Q: The target is LptA from Roseobacteraceae. The site mixes greasy side chains, charged residues and β-strand backbone, so a binder must cover hydrocarbon without leaving buried polar groups unpaired.

Target: MIRILVLMLGLATPALAQSTGIGFGGGDFDSDAPVEVAADTLDIDQSTGRAVLTGNVVIAQGELRLSAQRVEVDYSSASGERRIERLRADGDVLIVAGADAAEGQQAVYELGTSQIVLTGDVLVTQGESTLAGERLAVNLESGAGTVSGRVRTTLQP

Starting minibinder: SRRTIKLTVEVDGLSQKEIKEELKKKLKKRKDIRPGVIIDFELIGNNDNFDALVLAIFALDYVFKNFGPGILTLRHRRRKKKN

A model of the two together, with the target as the first chain:
Amino acid sequence: MIRILVLMLGLATPALAQSTGIGFGGGDFDSDAPVEVAADTLDIDQSTGRAVLTGNVVIAQGELRLSAQRVEVDYSSASGERRIERLRADGDVLIVAGADAAEGQQAVYELGTSQIVLTGDVLVTQGESTLAGERLAVNLESGAGTVSGRVRTTLQP
Amino acid sequence: SRRTIKLTVEVDGLSQKEIKEELKKKLKKRKDIRPGVIIDFELIGNNDNFDALVLAIFALDYVFKNFGPGILTLRHRRRKKKN
């Protein structure tokens, strides 16, 4: 059993408004990199234009990999051609960007802005460090991220 | 243990709809696709009017409906002018 830190302190972290800026991924996301898509089940609702991937879902491009139990794909139909507007992931969400990883319960990836927001018992792993919080917001192009909500940091010796 | 099937599509001058039809055509000609096969599409050409993820999901939908679950990789190689 690894002792992480003294817990008896009542050294309250700053309240639920705490946030911490981090880098996440390399900041040079390659939109020309190969795209991998896999799932156990795929359903497309022709009336709404939604696609739902279920079971061992993996979506990967370049250094970015997203896995989840379920991913819903939202399309824009503006200008008469479909574009993926958003991915919504649920269930054991894992996001890997290069050497960085983040786990949570739900994620939303807004493709137009390259923003990923991961929520629900978030744990970020970067090399020897971990950050725990309620929310991680990341811009994949800049590599800038923010962990917020009861943030706790652990360093390994 | 997994087999990879490589397919190539020339995309210069094609719309995203036309690329979808070419991907479908390439898949339809293959008789060696089975569940568990990795399908690797290479798109070659200068084409700025496509969305790789949309195309990958479209191709995956076709694979699911005709061959069962699989893994699809889609890559785009741009053609460069000679100096």

How do the two meet?

A: The binder's third strand pairs with target Val35 and Val37, while its second helix lies against the target's strands. All structures and effects are computed rather than measured, with each effect coming from a comparison of how predicted interfaces score. Every step edits the current lead, the best design so far.

Q: What do p.Pro69Glu and p.Leu72Ile do?

A: Their predicted effect is strongly negative. Binder Pro69, in a loop, grazes target Ala39 and Asp40, and binder Leu72 pairs its backbone with target Val37. The variant has no reliable placement, so the cause is unclear, though glutamate near an aspartate may be unfavorable.

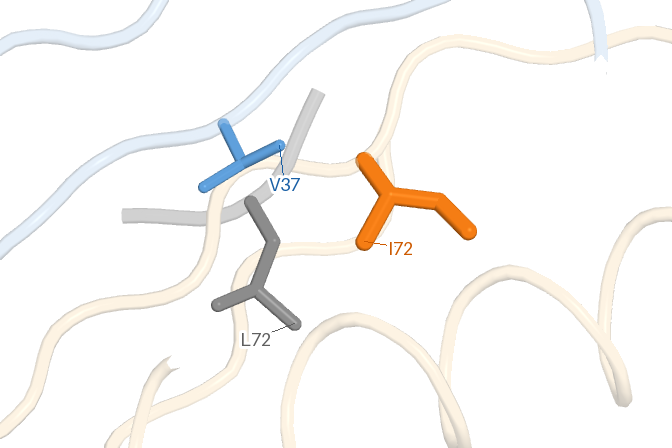
The p.Leu72Ile edit beside target Val37, with the old side chain gray, the new one orange and the target blue. These views use one predicted model apiece and draw its polar contacts as dashes; the discussion ignores those that don't recur across predictions.

Q: And p.Ala52Glu with p.Leu72Phe?

A: That is inferior by the score, and the starting design stays. Binder Ala52, in the second helix, lightly touches target Val35. A charge there, or a ring on the pairing strand, may fit poorly, but the new pose is too uncertain to tell.

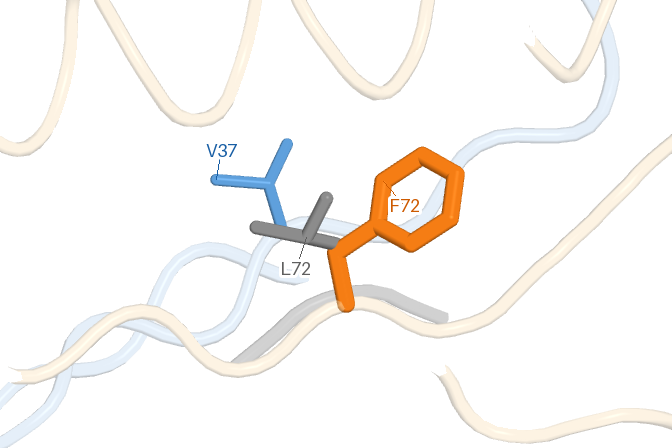
The p.Leu72Phe edit beside target Val37.

Q: What about p.Val37Asp and p.Ala52Pro?

A: The predicted effect is strongly positive, making this the current lead. The binder's own residue 37, in a loop, has no steady target contact either way, and proline brushes target Val35 as alanine does. Elsewhere, binder Gln16 gains a hydrogen bond to the target's Arg82 backbone, while binder Asp51 and Val54 gain packing against target Arg83 and Tyr75, respectively. Proline may settle the start of the helix, but neither edit is tested alone.

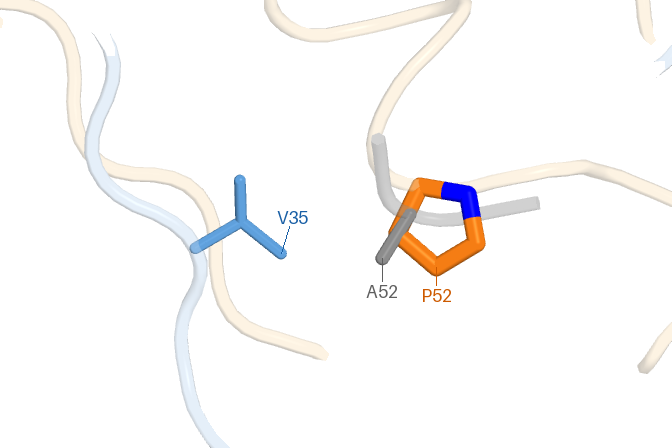
The p.Ala52Pro edit beside target Val35.

Q: How do p.Ala56His, p.Phe64Leu and p.Leu74Met fare?

A: They are far inferior by the score, with no dependable pose. In the current lead, helix residue Ala56 sits lightly against target Val35 and Val37, binder Phe64 covers target Ala39 through Leu42, and binder Leu74 pairs with the target's Val35 backbone. Crowding by histidine or loss of the broad ring could contribute.

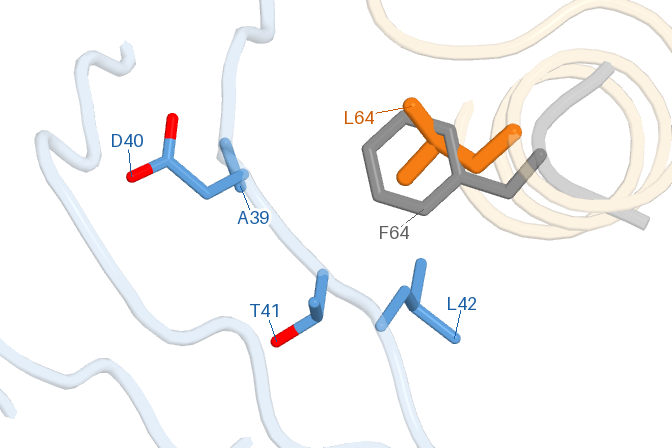
The p.Phe64Leu edit with target Ala39, Asp40, Thr41 and Leu42.

Q: What follows from p.Ser15Asn and p.Leu60Ile?

A: A large negative predicted effect. Binder Leu60 rests on target Val37 and Leu42, whereas isoleucine meets target Ile44 and Gln46 in a shifted pose. Binder loop residue 15 loses its faint touch on target Glu81, and the hydrogen bonds from binder Gln16 and Asp51 disappear. Branching close to the backbone may suit this helix position poorly.

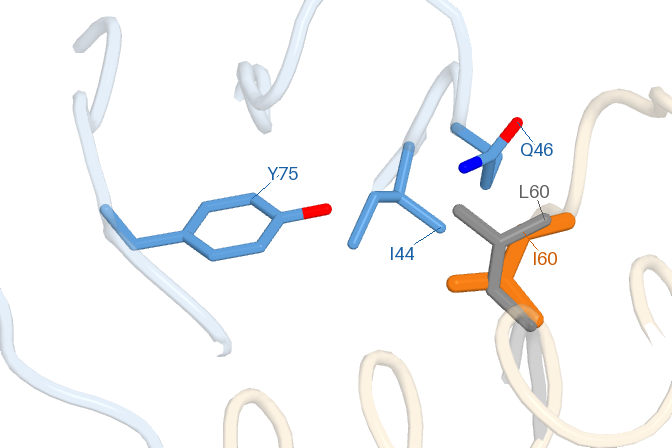
The p.Leu60Ile edit with target Ile44, Gln46 and Tyr75, the old binder laid onto the new pose.

Q: And p.Val54Met with p.Gly70Trp?

A: By the score, this step is far inferior. Binder Val54 nestles against target Tyr75, Arg83 and Ile84, and the binder's loop residue Gly70 skims target Val37 through Ala39. Both replacements are larger, suggesting crowding, although the variant cannot be placed reliably.

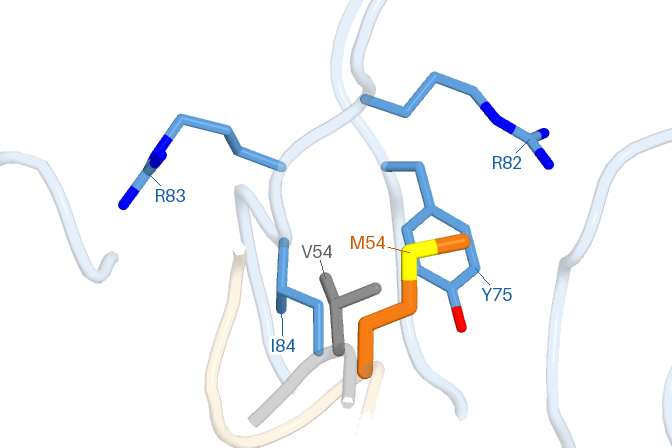
The p.Val54Met edit with target Tyr75, Arg82, Arg83 and Ile84.

Q: What about p.Phe50Glu, p.Asp51Asn and p.Arg78Gln?

A: The predicted effect is strongly negative, and the pose is unresolved. All three lie in binder loops. Phe50 grazes target Arg83; Asp51 lies against that arginine and hydrogen-bonds to the target's Ile84 backbone; Arg78 forms a salt bridge with target Asp32. The neutral amides may give up useful charge attraction.

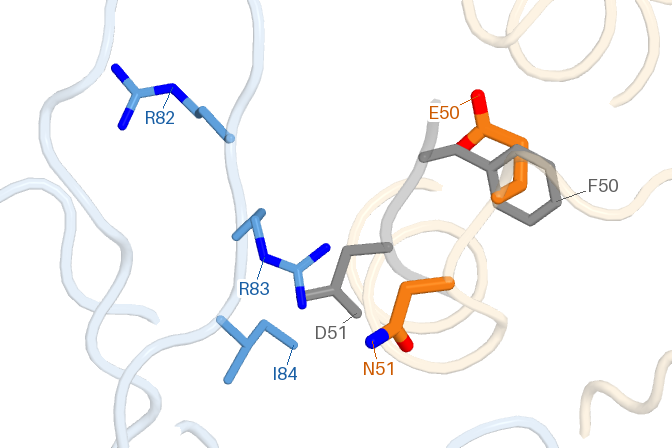
The p.Asp51Asn and p.Phe50Glu edits with target Arg82, Arg83 and Ile84.

Q: How about p.Val54Glu and p.Phe64Gln?

A: That pair is far inferior by the score. The binder sits differently, with Glu54 just reaching target Arg82 and Gln64 hydrogen-bonding to target Gln46. The new bond apparently cannot make up for the packing of two hydrophobic side chains.

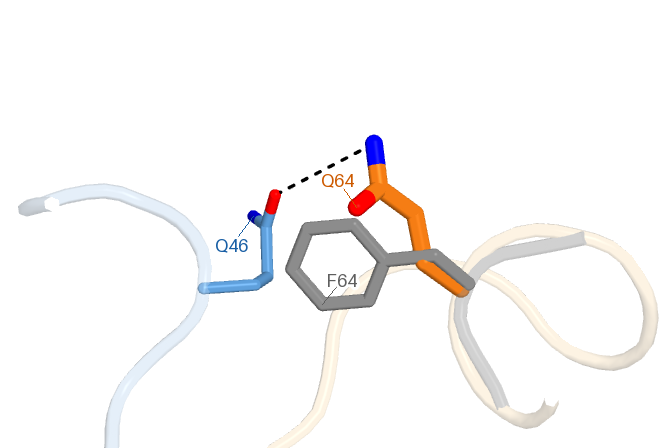
The p.Phe64Gln edit with target Gln46, the old binder laid onto the new pose.

Q: What do p.Phe50Leu and p.Leu60Tyr do?

A: Their predicted effect is large and negative. Binder Tyr60 keeps target Val37, trades Leu42 for Ala38 and hydrogen-bonds to the Ala39 backbone, while binder Ala56 settles onto target Val35. However, binder residue 50 leaves target Arg83, binder Asp51 loses its packing and hydrogen bond, and binder Leu53 leaves target Leu87. The ring may gain local contacts by unseating the start of the helix.

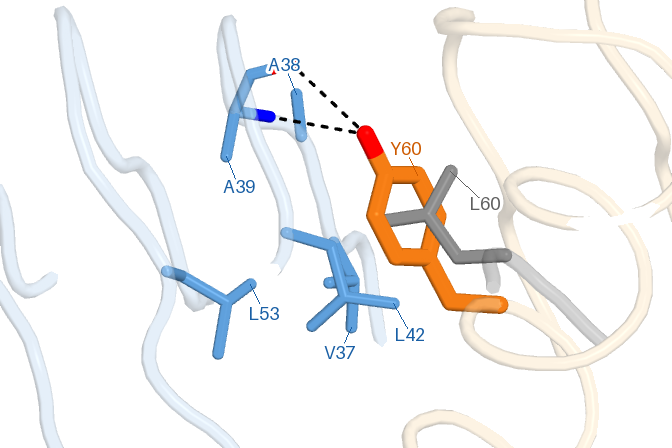
The p.Leu60Tyr edit with target Val37, Ala38, Ala39 and Leu42.

Q: And p.Leu53Asp with p.Pro69Leu?

A: The result is far inferior by the score, without a trustworthy pose. Binder Leu53 lies among target Ile59, Ile84 and Leu87, where burying a carboxylate would probably be costly. Binder Pro69 only brushes target Asp40, but replacing it may alter the loop.

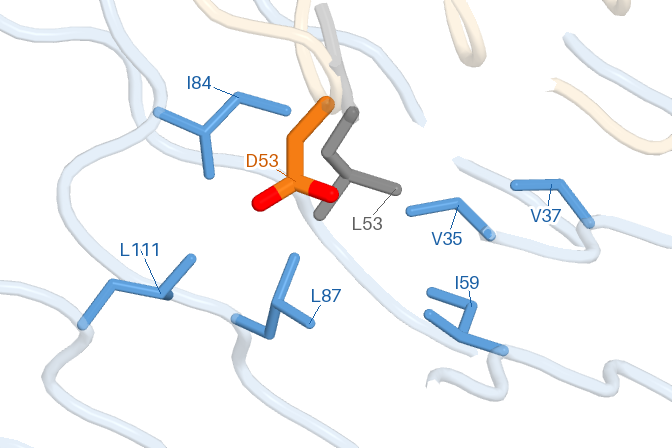
The p.Leu53Asp edit with target Ile59, Ile84 and Leu87, the variant laid onto the earlier pose.

Q: What comes of p.Leu53Ala, p.Ala56Gly and p.Arg78Ile?

A: A strongly negative predicted effect, again with no reliable placement. Alanine offers less hydrocarbon to that same patch, glycine tends to loosen helices, and isoleucine cannot form the salt bridge to target Asp32. Any of these could matter.

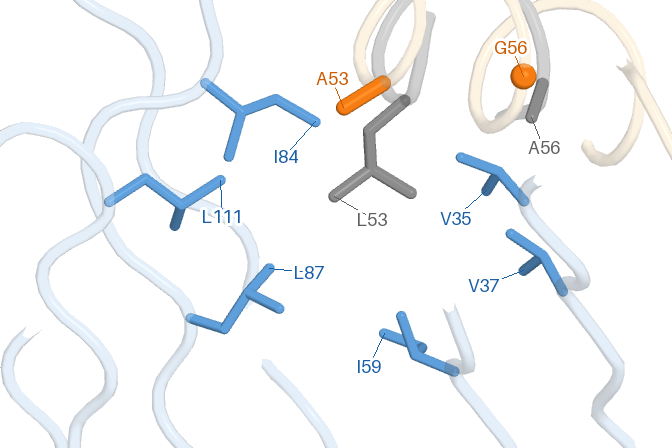
The p.Leu53Ala and p.Ala56Gly edits with target Val35, Val37, Ile59, Ile84 and Leu87, the variant laid onto the earlier pose.

Q: How do p.Lys20Leu, p.Leu23Met and p.Gly70Ala fare?

A: The variant is superior by the score and becomes the current lead. Positions 20 and 23, in the binder's first helix, make no steady target contact before or after, and Ala70 still skims target Val37 and Ala38. Binder Phe58 gains packing against target Ile44 and Tyr75, and the binder's Phe50 backbone hydrogen-bonds to target Arg83, though binder Leu53 loses target Leu87. The benefit may be indirect, through how the helix sits.

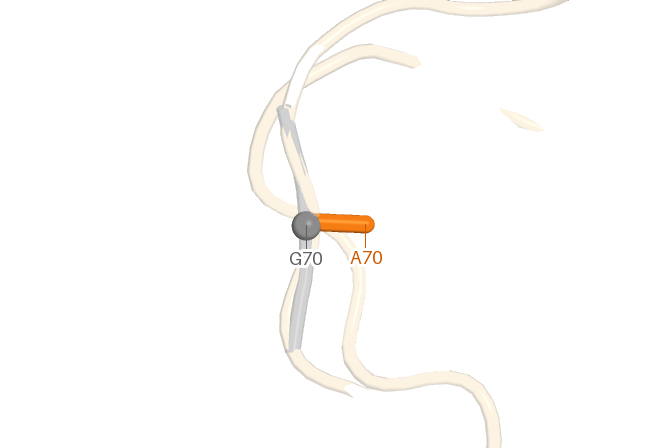
The p.Gly70Ala edit, with no target residue close enough to draw.

Q: What about p.Phe58His and p.Asp61Glu?

A: The predicted effect is negative. On the binder's second helix, Phe58 contacts target Ile44, Tyr75 and Arg82; histidine keeps the first, hydrogen-bonds to the second and loses the third. Binder Glu61 lies against target Leu42 and Ile44 as aspartate does. This surface may prefer a nonpolar ring, though the longer acid could also contribute.

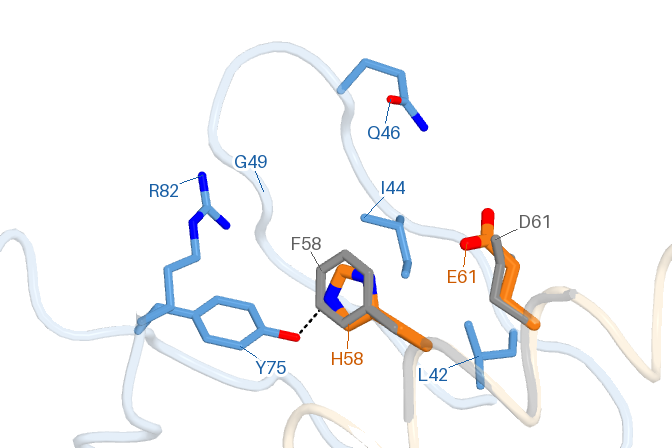
The p.Phe58His and p.Asp61Glu edits with target Leu42, Ile44, Tyr75 and Arg82.

Q: And p.Ala70Leu with p.Leu74Ala?

A: They are far inferior by the score. Binder residue 70 still grazes target Val37 and Ala38, and binder residue 74 keeps its backbone bond to target Val35, so the contacts do not explain the drop.

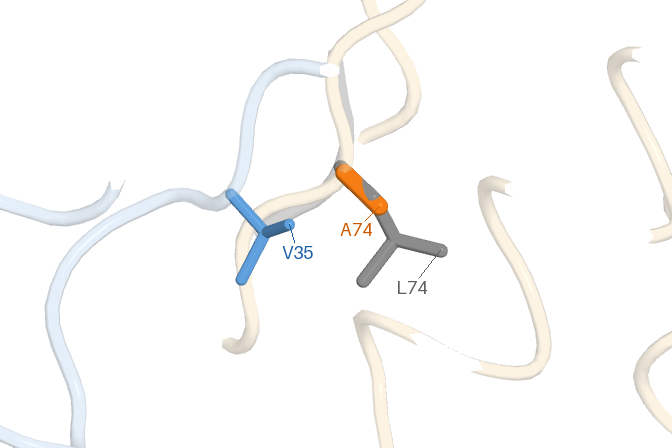
The p.Leu74Ala edit beside target Val35.

Q: What do p.Leu60Phe, p.Ile71Leu and p.Leu74Phe do?

A: Their predicted effect is strongly negative, leaving the pose uncertain. Binder Ile71 lies over target Glu36 and Ala38, and leucine generally favors strands less. Rings replacing binder Leu60 and Leu74 may also be too bulky near target Val37 and Val35.

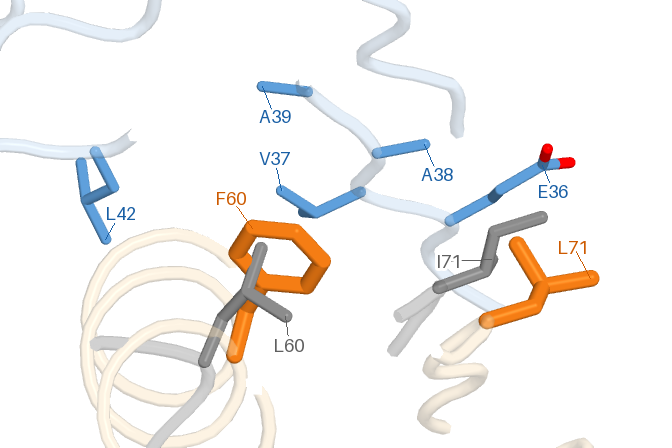
The p.Leu60Phe and p.Ile71Leu edits with target Glu36, Val37, Ala38 and Leu42.

Q: How about p.Ile5Val and p.Phe67His?

A: The predicted effect is positive, and both join the current lead. Neither binder position, 5 in the first strand or 67 in the second helix, steadily touches the target before or after. Binder Phe50 loses its hydrogen bond to target Arg83, and binder Asp51 its packing there, so the contacts leave the gain unexplained.

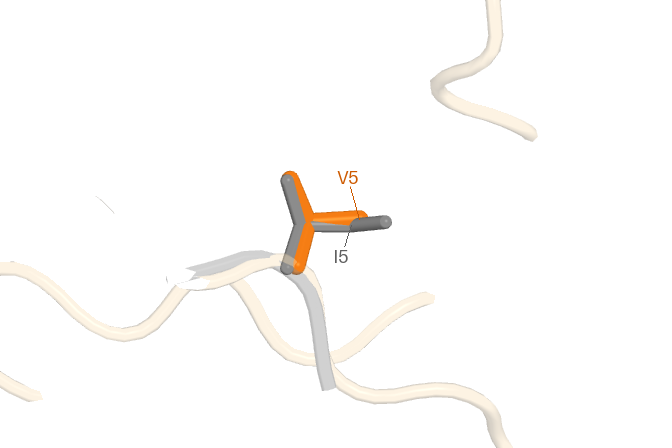
The p.Ile5Val edit, with no target residue close enough to draw.

Q: Which design is best overall?

A: The one carrying p.Ile5Val, p.Lys20Leu, p.Leu23Met, p.Val37Asp, p.Ala52Pro, p.Phe67His and p.Gly70Ala. It is far superior to the start by the score, and its interface is confidently predicted.

Its sequence: SRRTVKLTVEVDGLSQKEILEEMKKKLKKRKDIRPGDIIDFELIGNNDNFDPLVLAIFALDYVFKNHGPAILTLRHRRRKKKN

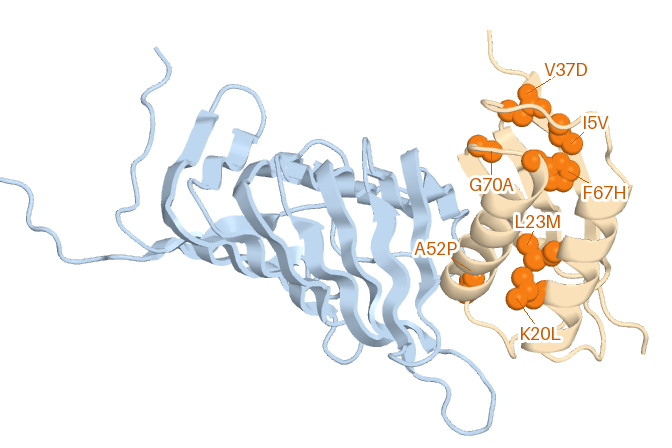
The final complex, with the target pale blue, the binder pale orange and side chains that differ from the start as orange spheres.

Q: What does this target want from a binder?

A: The predictions favor a paired strand beside a largely hydrophobic helix face. Binder Leu72 and Leu74 supply backbone bonds to target Val37 and Val35, with Ile71 packing alongside. On the helix, aliphatic Leu53, Val54, Ile57 and Leu60 cover target Ile84, Val37 and Leu42, while aromatic Phe58 meets target Ile44 and Tyr75, and Phe64 spans target Ala39 through Leu42. Polar binder residues complete the site: Gln16 and Asp51 bond to the target backbone at Arg82 and Ile84, and Arg78 pairs with target Asp32.

The predictions disfavor steps that make the helix's hydrophobic residues polar, put rings at binder position 60, add large side chains at 70 or replace the strand's leucines. The favored steps preserve the main contact residues and change positions with little or no target contact. Because every step combines edits, these single-position preferences remain inferences.